Scientist: This site on a histidine kinase from Pseudomonadota combines exposed hydrophobic side chains with charged ones, across helices and a loop. How does a nanobody cover the greasy parts without stranding a charge away from water?

The target sequence is: MRSAPPQILYIEDNPVNQLVVEELVAQRPHLQLSCSPDGASGLEAARRQHPQLILLDMQLPDMDGYEVMRLLQADALTAGIPCIALSANAMPEDIRRALAAGFAAYWTKPIDFKAFLAGLDERFPADA

The starting nanobody is: QVQLQESGGGLVQAGGSLRLSCAASGSTSLIFTTGWYRQAPGKEREFVAAIVSPGRTLYRDSVKGRFTISRDNAKNTVYLQMNSLKPEDTAVYYCAALLLIDNRWYEYWGQGTQVTVSS

Computed backbone of the complex, before any changes:
């Protein structure tokens, strides 16, 4: 019997936001979370860790989130990893642009904690 | 529904100290974290320090050991004690608070206070 815990990669430069998401994911002990502080380190982590989900804050210091997505898709090691955009922009054209770029979902800020956890539960149900 | 007012900025020589204050008013009991961010001309805003509780603090690596964040709950004020200041610390410093309301977090920002460190 084998059950490798699902690995989630959160790409976010603000340590306060990392802490908030770490505390949310900690409510699901079957999940593992790692954080990367910028686009470049996030791309490196995705190649090494092969996470089952990437949460991408679209506001990063070194590149925009669309560039990160393009680079993920261009690399055979990461092209199949689902990526969810996190953004304060909630206009319909922003959402359409993100989905057209290949993001699996677009979650707007402020993050609804119950909806966030429900989205993780749907993707990664607990064994019990 | 929180207002933040920064104060304590100014001009100081390298090696000197300043203490910034962030006074909060309004729905202050809902504040989850208070933090400091800074923006130098032509650069993006960057994280400096944050406090969640008296025993949980977060710091940018370049300020660890030089800056100390603290909170006075009676005054609803968060302080940033900045020691051993360097010219690269020159920036506008912004206070920001995260509030948890109905399972969502919200950000509120102050207007900023200028810190200038001369060599």
């Amino acid at each position: 019997m084998r059950s490798a815990p699902p690995q989630i990669l959160y790409i976010e430069d603000n340590p306060v936001n990392q802490l908030v998401v770490e505390e949310l994911v900690a409510q699901r002990p079957h999940l593992q979370l790692s954080c990367s502080p910028d686009g470049a380190s996030g791309l490196e982590a995705a190649r090494r860790q092969h996470p089952q989900l990437i949460l991408l804050d679209m506001q990063l210091p070194d590149m925009d989130g669309y560039e990160v997505m393009r680079l993920l898709q261009a690399d055979a090691l990461t092209a199949g990893i689902p990526c969810i955009a996190l953004s304060a922009n909630a206009m319909p054209e922003d959402i359409r642009r993100a989905l057209a770029a290949g993001f699996a979902a677009y979650w707007t800020k402020p993050i609804d904690f119950k909806a966030f956890l429900a989205g993780l539960d749907e993707r990664f149900p607990a064994d019990a | 529904q929180v207002q933040l007012q920064e104060s304590g900025g100014g001009l100081v020589q390298a090696g000197g100290s300043l203490r910034l204050s962030c006074a909060a008013s309004g729905s202050t009991s809902l504040i989850f974290t208070t933090g400091w961010y800074r923006q130098a001309p032509g650069k993006e805003r960057e994280f400096v320090a944050a406090i969640v509780s008296p025993g949980r603090t977060l710091y940018r690596d370049s300020v660890k050991g030089r800056f100390t964040i603290s909170r006075d709950n009676a005054k609803n004020t968060v302080y940033l004690q900045m020691n051993s200041l360097k010219p690269e610390d020159t920036a506008v410093y912004y206070c920001a608070a995260l509030l948890l309301i109905d399972n969502r977090w919200y950000e509120y920002w102050g207007q900023g206070t200028q810190v200038t460190v001369s060599s």

Colleague: We can compare each mutant with the working design, meaning the best so far. All structures and outcomes here are computed, not measured in the lab. Numbering runs sequentially along each chain, without an antibody scheme.

Scientist: Is Thr33Leu, in CDR1, predicted to make the binder stick better?

Colleague: No, predicted binding is worse, so the starting design stays. Thr33 rests against the target's Val16. The mutant cannot be placed reliably on the target, leaving no new contacts to explain the loss.

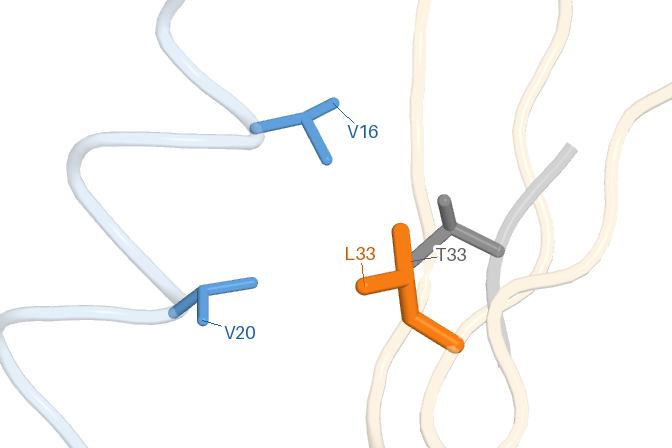
Thr33Leu, with the old side chain in gray, the new one in orange, and target residues Val16 and Val20 in blue. Dashes in these pictures mark polar contacts in a single prediction; the text follows the consensus of the predictions, so the two can differ.

Scientist: Is a mutant with Asn103Ser and Arg104Lys, both in CDR3, likely to gain or lose affinity?

Colleague: It is predicted to gain, and becomes the working design. Ser103 keeps asparagine's backbone hydrogen bond to target Phe113 and its contact with Lys114, and adds packing against Phe113. Lys104 still touches target Asp112, but gives up arginine's salt bridge there and its contact with Pro110. The binder's Arg56 also leaves target Leu19. A closer fit at Phe113 may outweigh these losses, though neither mutation can be credited alone.

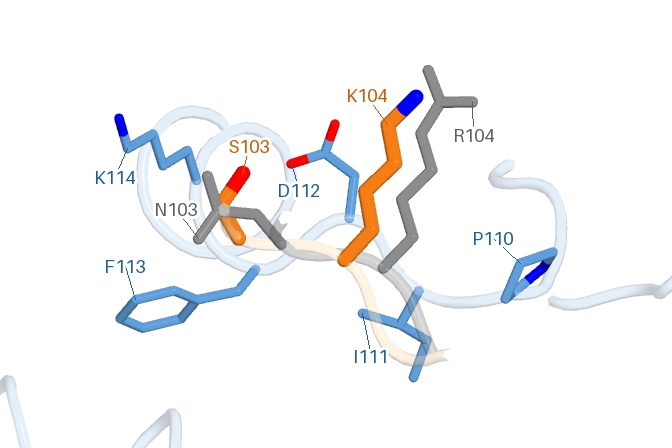
Asn103Ser and Arg104Lys beside the target stretch from Pro110 to Lys114.

Scientist: Should I expect Pro54Ser with Leu58Arg, in CDR2, to boost binding?

Colleague: Yes, a boost is predicted, and both carry forward. Pro54 has no steady partner, whereas Ser54 hydrogen-bonds to target Glu23. Leu58 lies against target Pro15 and Val16; Arg58 touches Pro15 and Leu19, hydrogen-bonds to Gln18 and forms a salt bridge with Glu22. Together they plausibly suit the helix's acidic edge. Contacts shift elsewhere too: the binder's Trp105 gains a hydrogen bond to the backbone of target Ile111, while Tyr37 and Ser103 lose theirs to target Asn14 and Phe113.

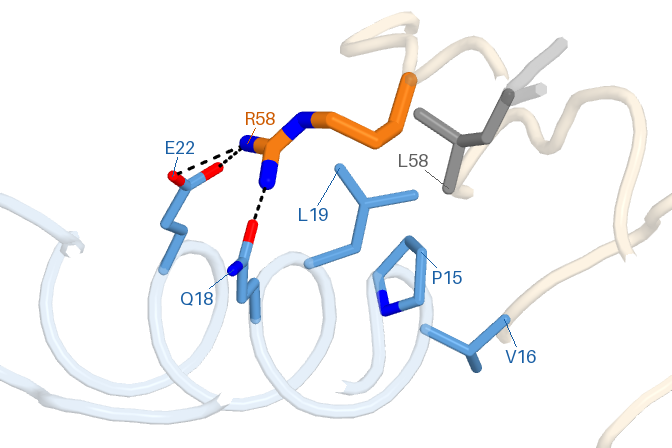
Leu58Arg with target residues Pro15, Val16, Gln18, Leu19 and Glu22.

Scientist: Following Leu98Met and Leu100Phe in CDR3, how does the binder compare with the working design?

Colleague: It is predicted to bind comparably, so neither is kept. Leu98 only grazes target Val16 and Val20, while Met98 settles against Val16. Phe100 retains leucine's contact with target Phe113 and also reaches Asp112. Extra contact does not necessarily improve a design.

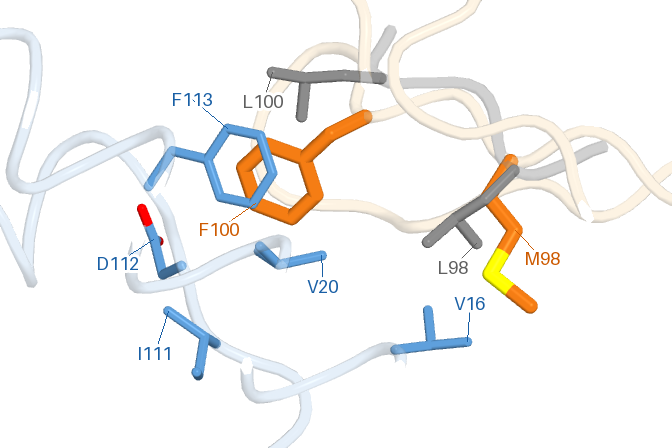
Leu98Met and Leu100Phe with target residues including Val16, Val20, Asp112 and Phe113.

Scientist: Does Val52Leu, in CDR2, improve the predicted grip?

Colleague: No, it makes predicted binding far worse, and valine stays. Val52 sits against target Leu19 and Glu23, and the mutant has no dependable bound arrangement. Leucine is also hydrophobic, so I would infer that its longer, differently branched side chain fits poorly.

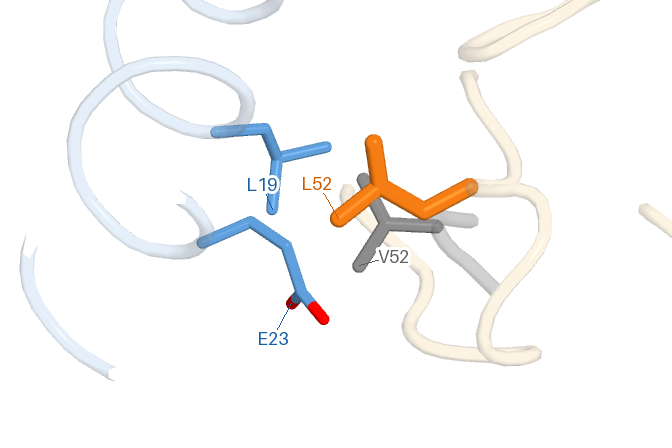
Val52Leu beside target residues Leu19 and Glu23.

Scientist: Would Val52Tyr with Arg56His, in the same loop, be expected to gain or lose affinity?

Colleague: A large loss is expected, and both are dropped. Besides Val52's packing, this puts at risk Arg56's contacts with target Leu19 and Glu22 and its salt bridge to Glu23. The mutant's placement is too uncertain to describe. Tyrosine may crowd the helix, and histidine is shorter than arginine and mostly uncharged, but their effects cannot be separated.

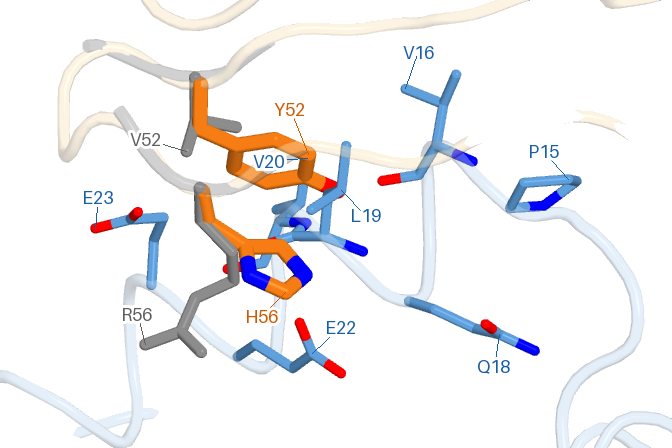
Val52Tyr and Arg56His laid onto the earlier design's pose, with target residues including Leu19, Glu22 and Glu23.

Scientist: Should I expect a boost from Trp105Leu in CDR3?

Colleague: Yes, a large one is predicted, and this becomes the working design. Tryptophan touches target Val20 and hydrogen-bonds to the Ile111 backbone. Leucine gives up that bond but lies against both Val20 and Phe113. The binder's Phe32 now reaches target Phe113 too, while Ser103 regains its backbone bond to that residue and adds a hydrogen bond to target Asp112. The smaller hydrophobic side chain seems to let both loops close around Phe113.

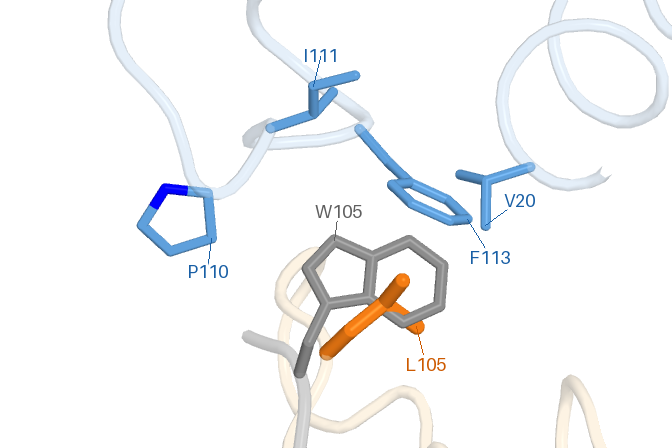
Trp105Leu with target residues Val20, Pro110, Ile111 and Phe113.

Scientist: After Ser103Ile, how does the binder measure up to the working design?

Colleague: It is predicted to bind worse, so serine stays. Isoleucine preserves the backbone bond to target Phe113, but loses serine's packing against Phe113 and Lys114. It also swaps the hydrogen bond to target Asp112 for simple contact, and a hydrocarbon is probably a poor partner for that carboxylate.

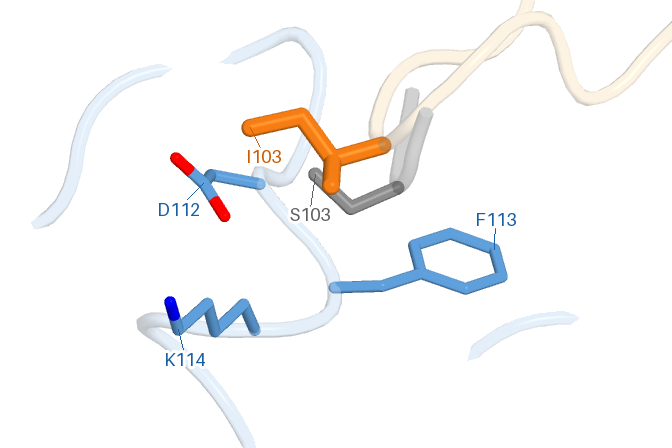
Ser103Ile beside target residues Asp112, Phe113 and Lys114.

Scientist: Are Phe32Met in CDR1 and Arg58Phe in CDR2 predicted to make it stick better?

Colleague: No, computed binding is far worse, and neither is retained. Phe32 spans target Val20, Glu23 and Phe113, while Arg58 touches target Pro15 and Leu19 and pairs with Glu22. No trustworthy complex emerges for the mutant. Losing the broad ring at 32, the charge at 58, or both could be responsible.

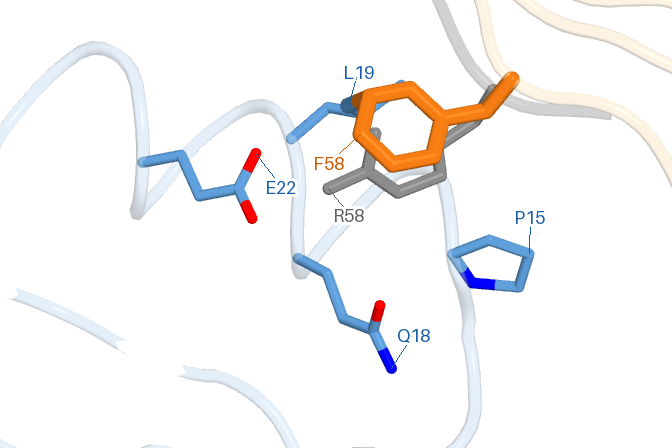
Arg58Phe with target residues Pro15, Gln18, Leu19 and Glu22.

Scientist: Is affinity likely to rise or fall with Arg58Lys and Leu105Asn?

Colleague: It is predicted to fall, leaving the working design unchanged. Lys58 keeps arginine's packing and salt bridge to target Glu22, and also touches Gln18. Asn105 merely brushes target Ile111 and Phe113, where leucine nestles against Val20 and Phe113. That suggests lost hydrophobic packing as the cause, although the lysine may contribute.

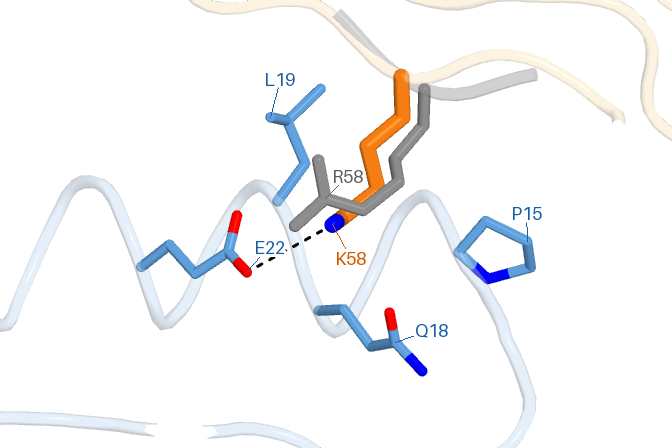
Arg58Lys with target residues Pro15, Gln18, Leu19 and Glu22.

Scientist: Should I expect Thr33Leu together with Ser103Arg to boost binding?

Colleague: Yes, expect a boost, and both join the working design. Thr33 by now only skims target Val16 and Val20, whereas Leu33 packs against Val16 and Leu19. Arg103 keeps the backbone bond to target Phe113 and replaces serine's hydrogen bond to Asp112 with a salt bridge, though it sits near the like charge of target Lys114. Since Thr33Leu alone hurts the starting design, either its effect depends on its surroundings or the arginine more than compensates.

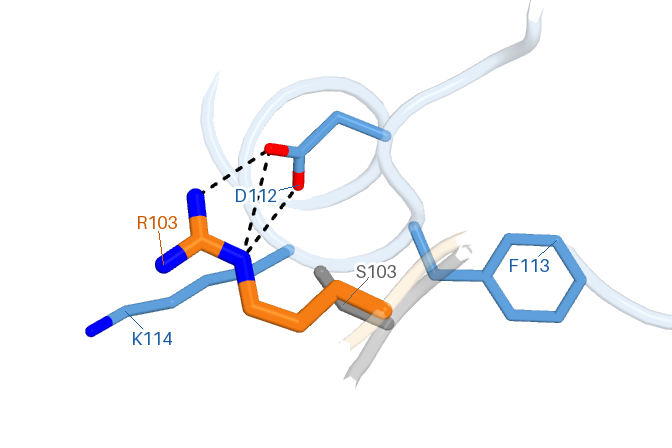
Ser103Arg beside target residues Asp112, Phe113 and Lys114.

Scientist: With Leu100Tyr and Arg103Gln, how does the mutant compare?

Colleague: Its modelled binding is weaker than the working design's, so both are set aside. Tyr100 keeps leucine's contact with target Phe113 and adds a hydrogen bond to its backbone. Gln103, however, loses both the salt bridge and the backbone bond, hardly reaching target Asp112 and Lys114. The binder's Lys104 and Leu105 also lose contact with target Asp112 and Val20, respectively, suggesting that CDR3 loosens.

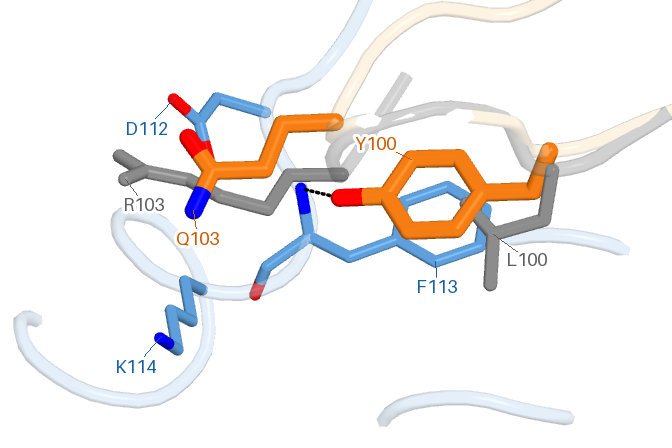
Leu100Tyr and Arg103Gln with target residues Asp112, Phe113 and Lys114.

Scientist: Do Arg56Trp and Arg103Ile strengthen predicted binding?

Colleague: No, it is predicted to be far weaker, and both arginines stay. Trp56 touches target Glu22 instead of packing against Leu19 and pairing with Glu23. Ile103 holds the backbone bond to target Phe113 but cannot pair with the charge on Asp112. Removing salt bridges at two separate parts of the site plausibly explains the size of the drop.

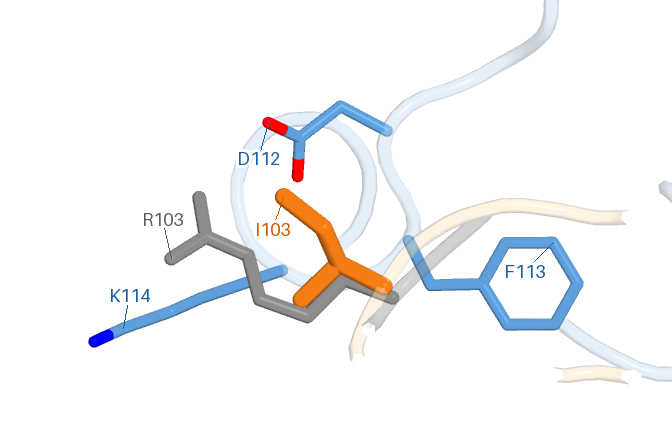
Arg103Ile beside target residues Asp112, Phe113 and Lys114.

Scientist: Is the mutant carrying Leu98Glu and Leu100Tyr likely to gain or lose affinity?

Colleague: It is predicted to lose a great deal, and is not kept. Leu98 lightly touches target Val16 and Val20, and Glu98 only grazes Val16. Tyr100 extends leucine's contact with target Phe113 to Ile111 and Asp112, hydrogen-bonding to their backbones. An unpaired charge beside hydrophobic surface may cost more than those bonds return, though tyrosine appears in another losing mutant and may share the blame.

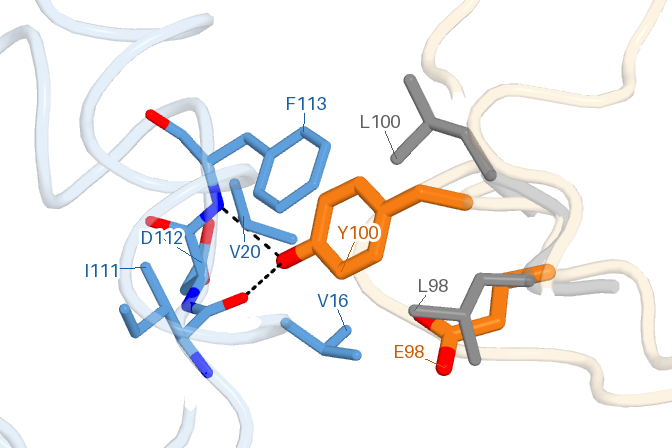
Leu98Glu and Leu100Tyr with target residues Val16, Val20, Ile111, Asp112 and Phe113.

Scientist: Should I expect Leu100Asn to boost binding?

Colleague: No, expect a decline, so leucine stays. Both side chains contact target Phe113, so the contacts alone do not explain it. A small polar amide is presumably a poorer match for that ring.

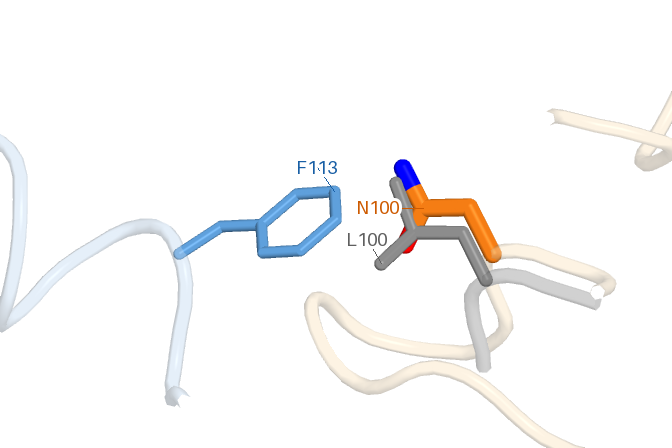
Leu100Asn beside target residue Phe113.

Scientist: Which design comes out best overall?

Colleague: The one carrying Thr33Leu, Pro54Ser, Leu58Arg, Asn103Arg, Arg104Lys and Trp105Leu relative to the start. It is predicted to bind far better than the starting design, with a confidently modelled interface.

Its sequence is: QVQLQESGGGLVQAGGSLRLSCAASGSTSLIFLTGWYRQAPGKEREFVAAIVSSGRTRYRDSVKGRFTISRDNAKNTVYLQMNSLKPEDTAVYYCAALLLIDRKLYEYWGQGTQVTVSS

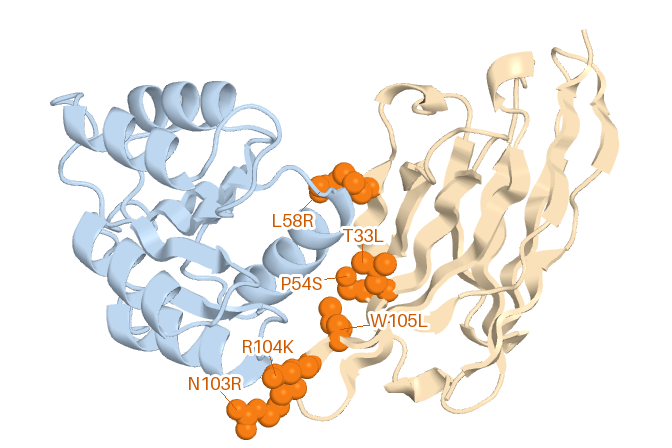
The whole final complex, with the target in pale blue, the binder in pale orange, and side chains that differ from the start as orange spheres.

Scientist: What does this target want from a binder?

Colleague: The predictions favor a hydrophobic center flanked by partners for the target's acids. The binder's Phe32, Leu100 and Leu105 gather around target Phe113, with Phe32 and Leu105 also covering target Val20. The binder's Leu33, Val52 and framework Phe47 cover the target's Pro15, Val16 and Leu19. On one flank, binder Ser54 and Arg56 meet target Glu23, and Arg58 meets target Gln18 and Glu22. On the other, binder Arg103 pairs with target Asp112 and bonds to the Phe113 backbone.

They also favor fit over bulk, with valine at 52 and leucine rather than tryptophan at 105. They argue against isoleucine at 103 and asparagine at 100. With less certainty, because those mutations come in pairs, they also disfavor removing the positive charge at 56 or 58, a polar side chain at 105, and an acid at 98.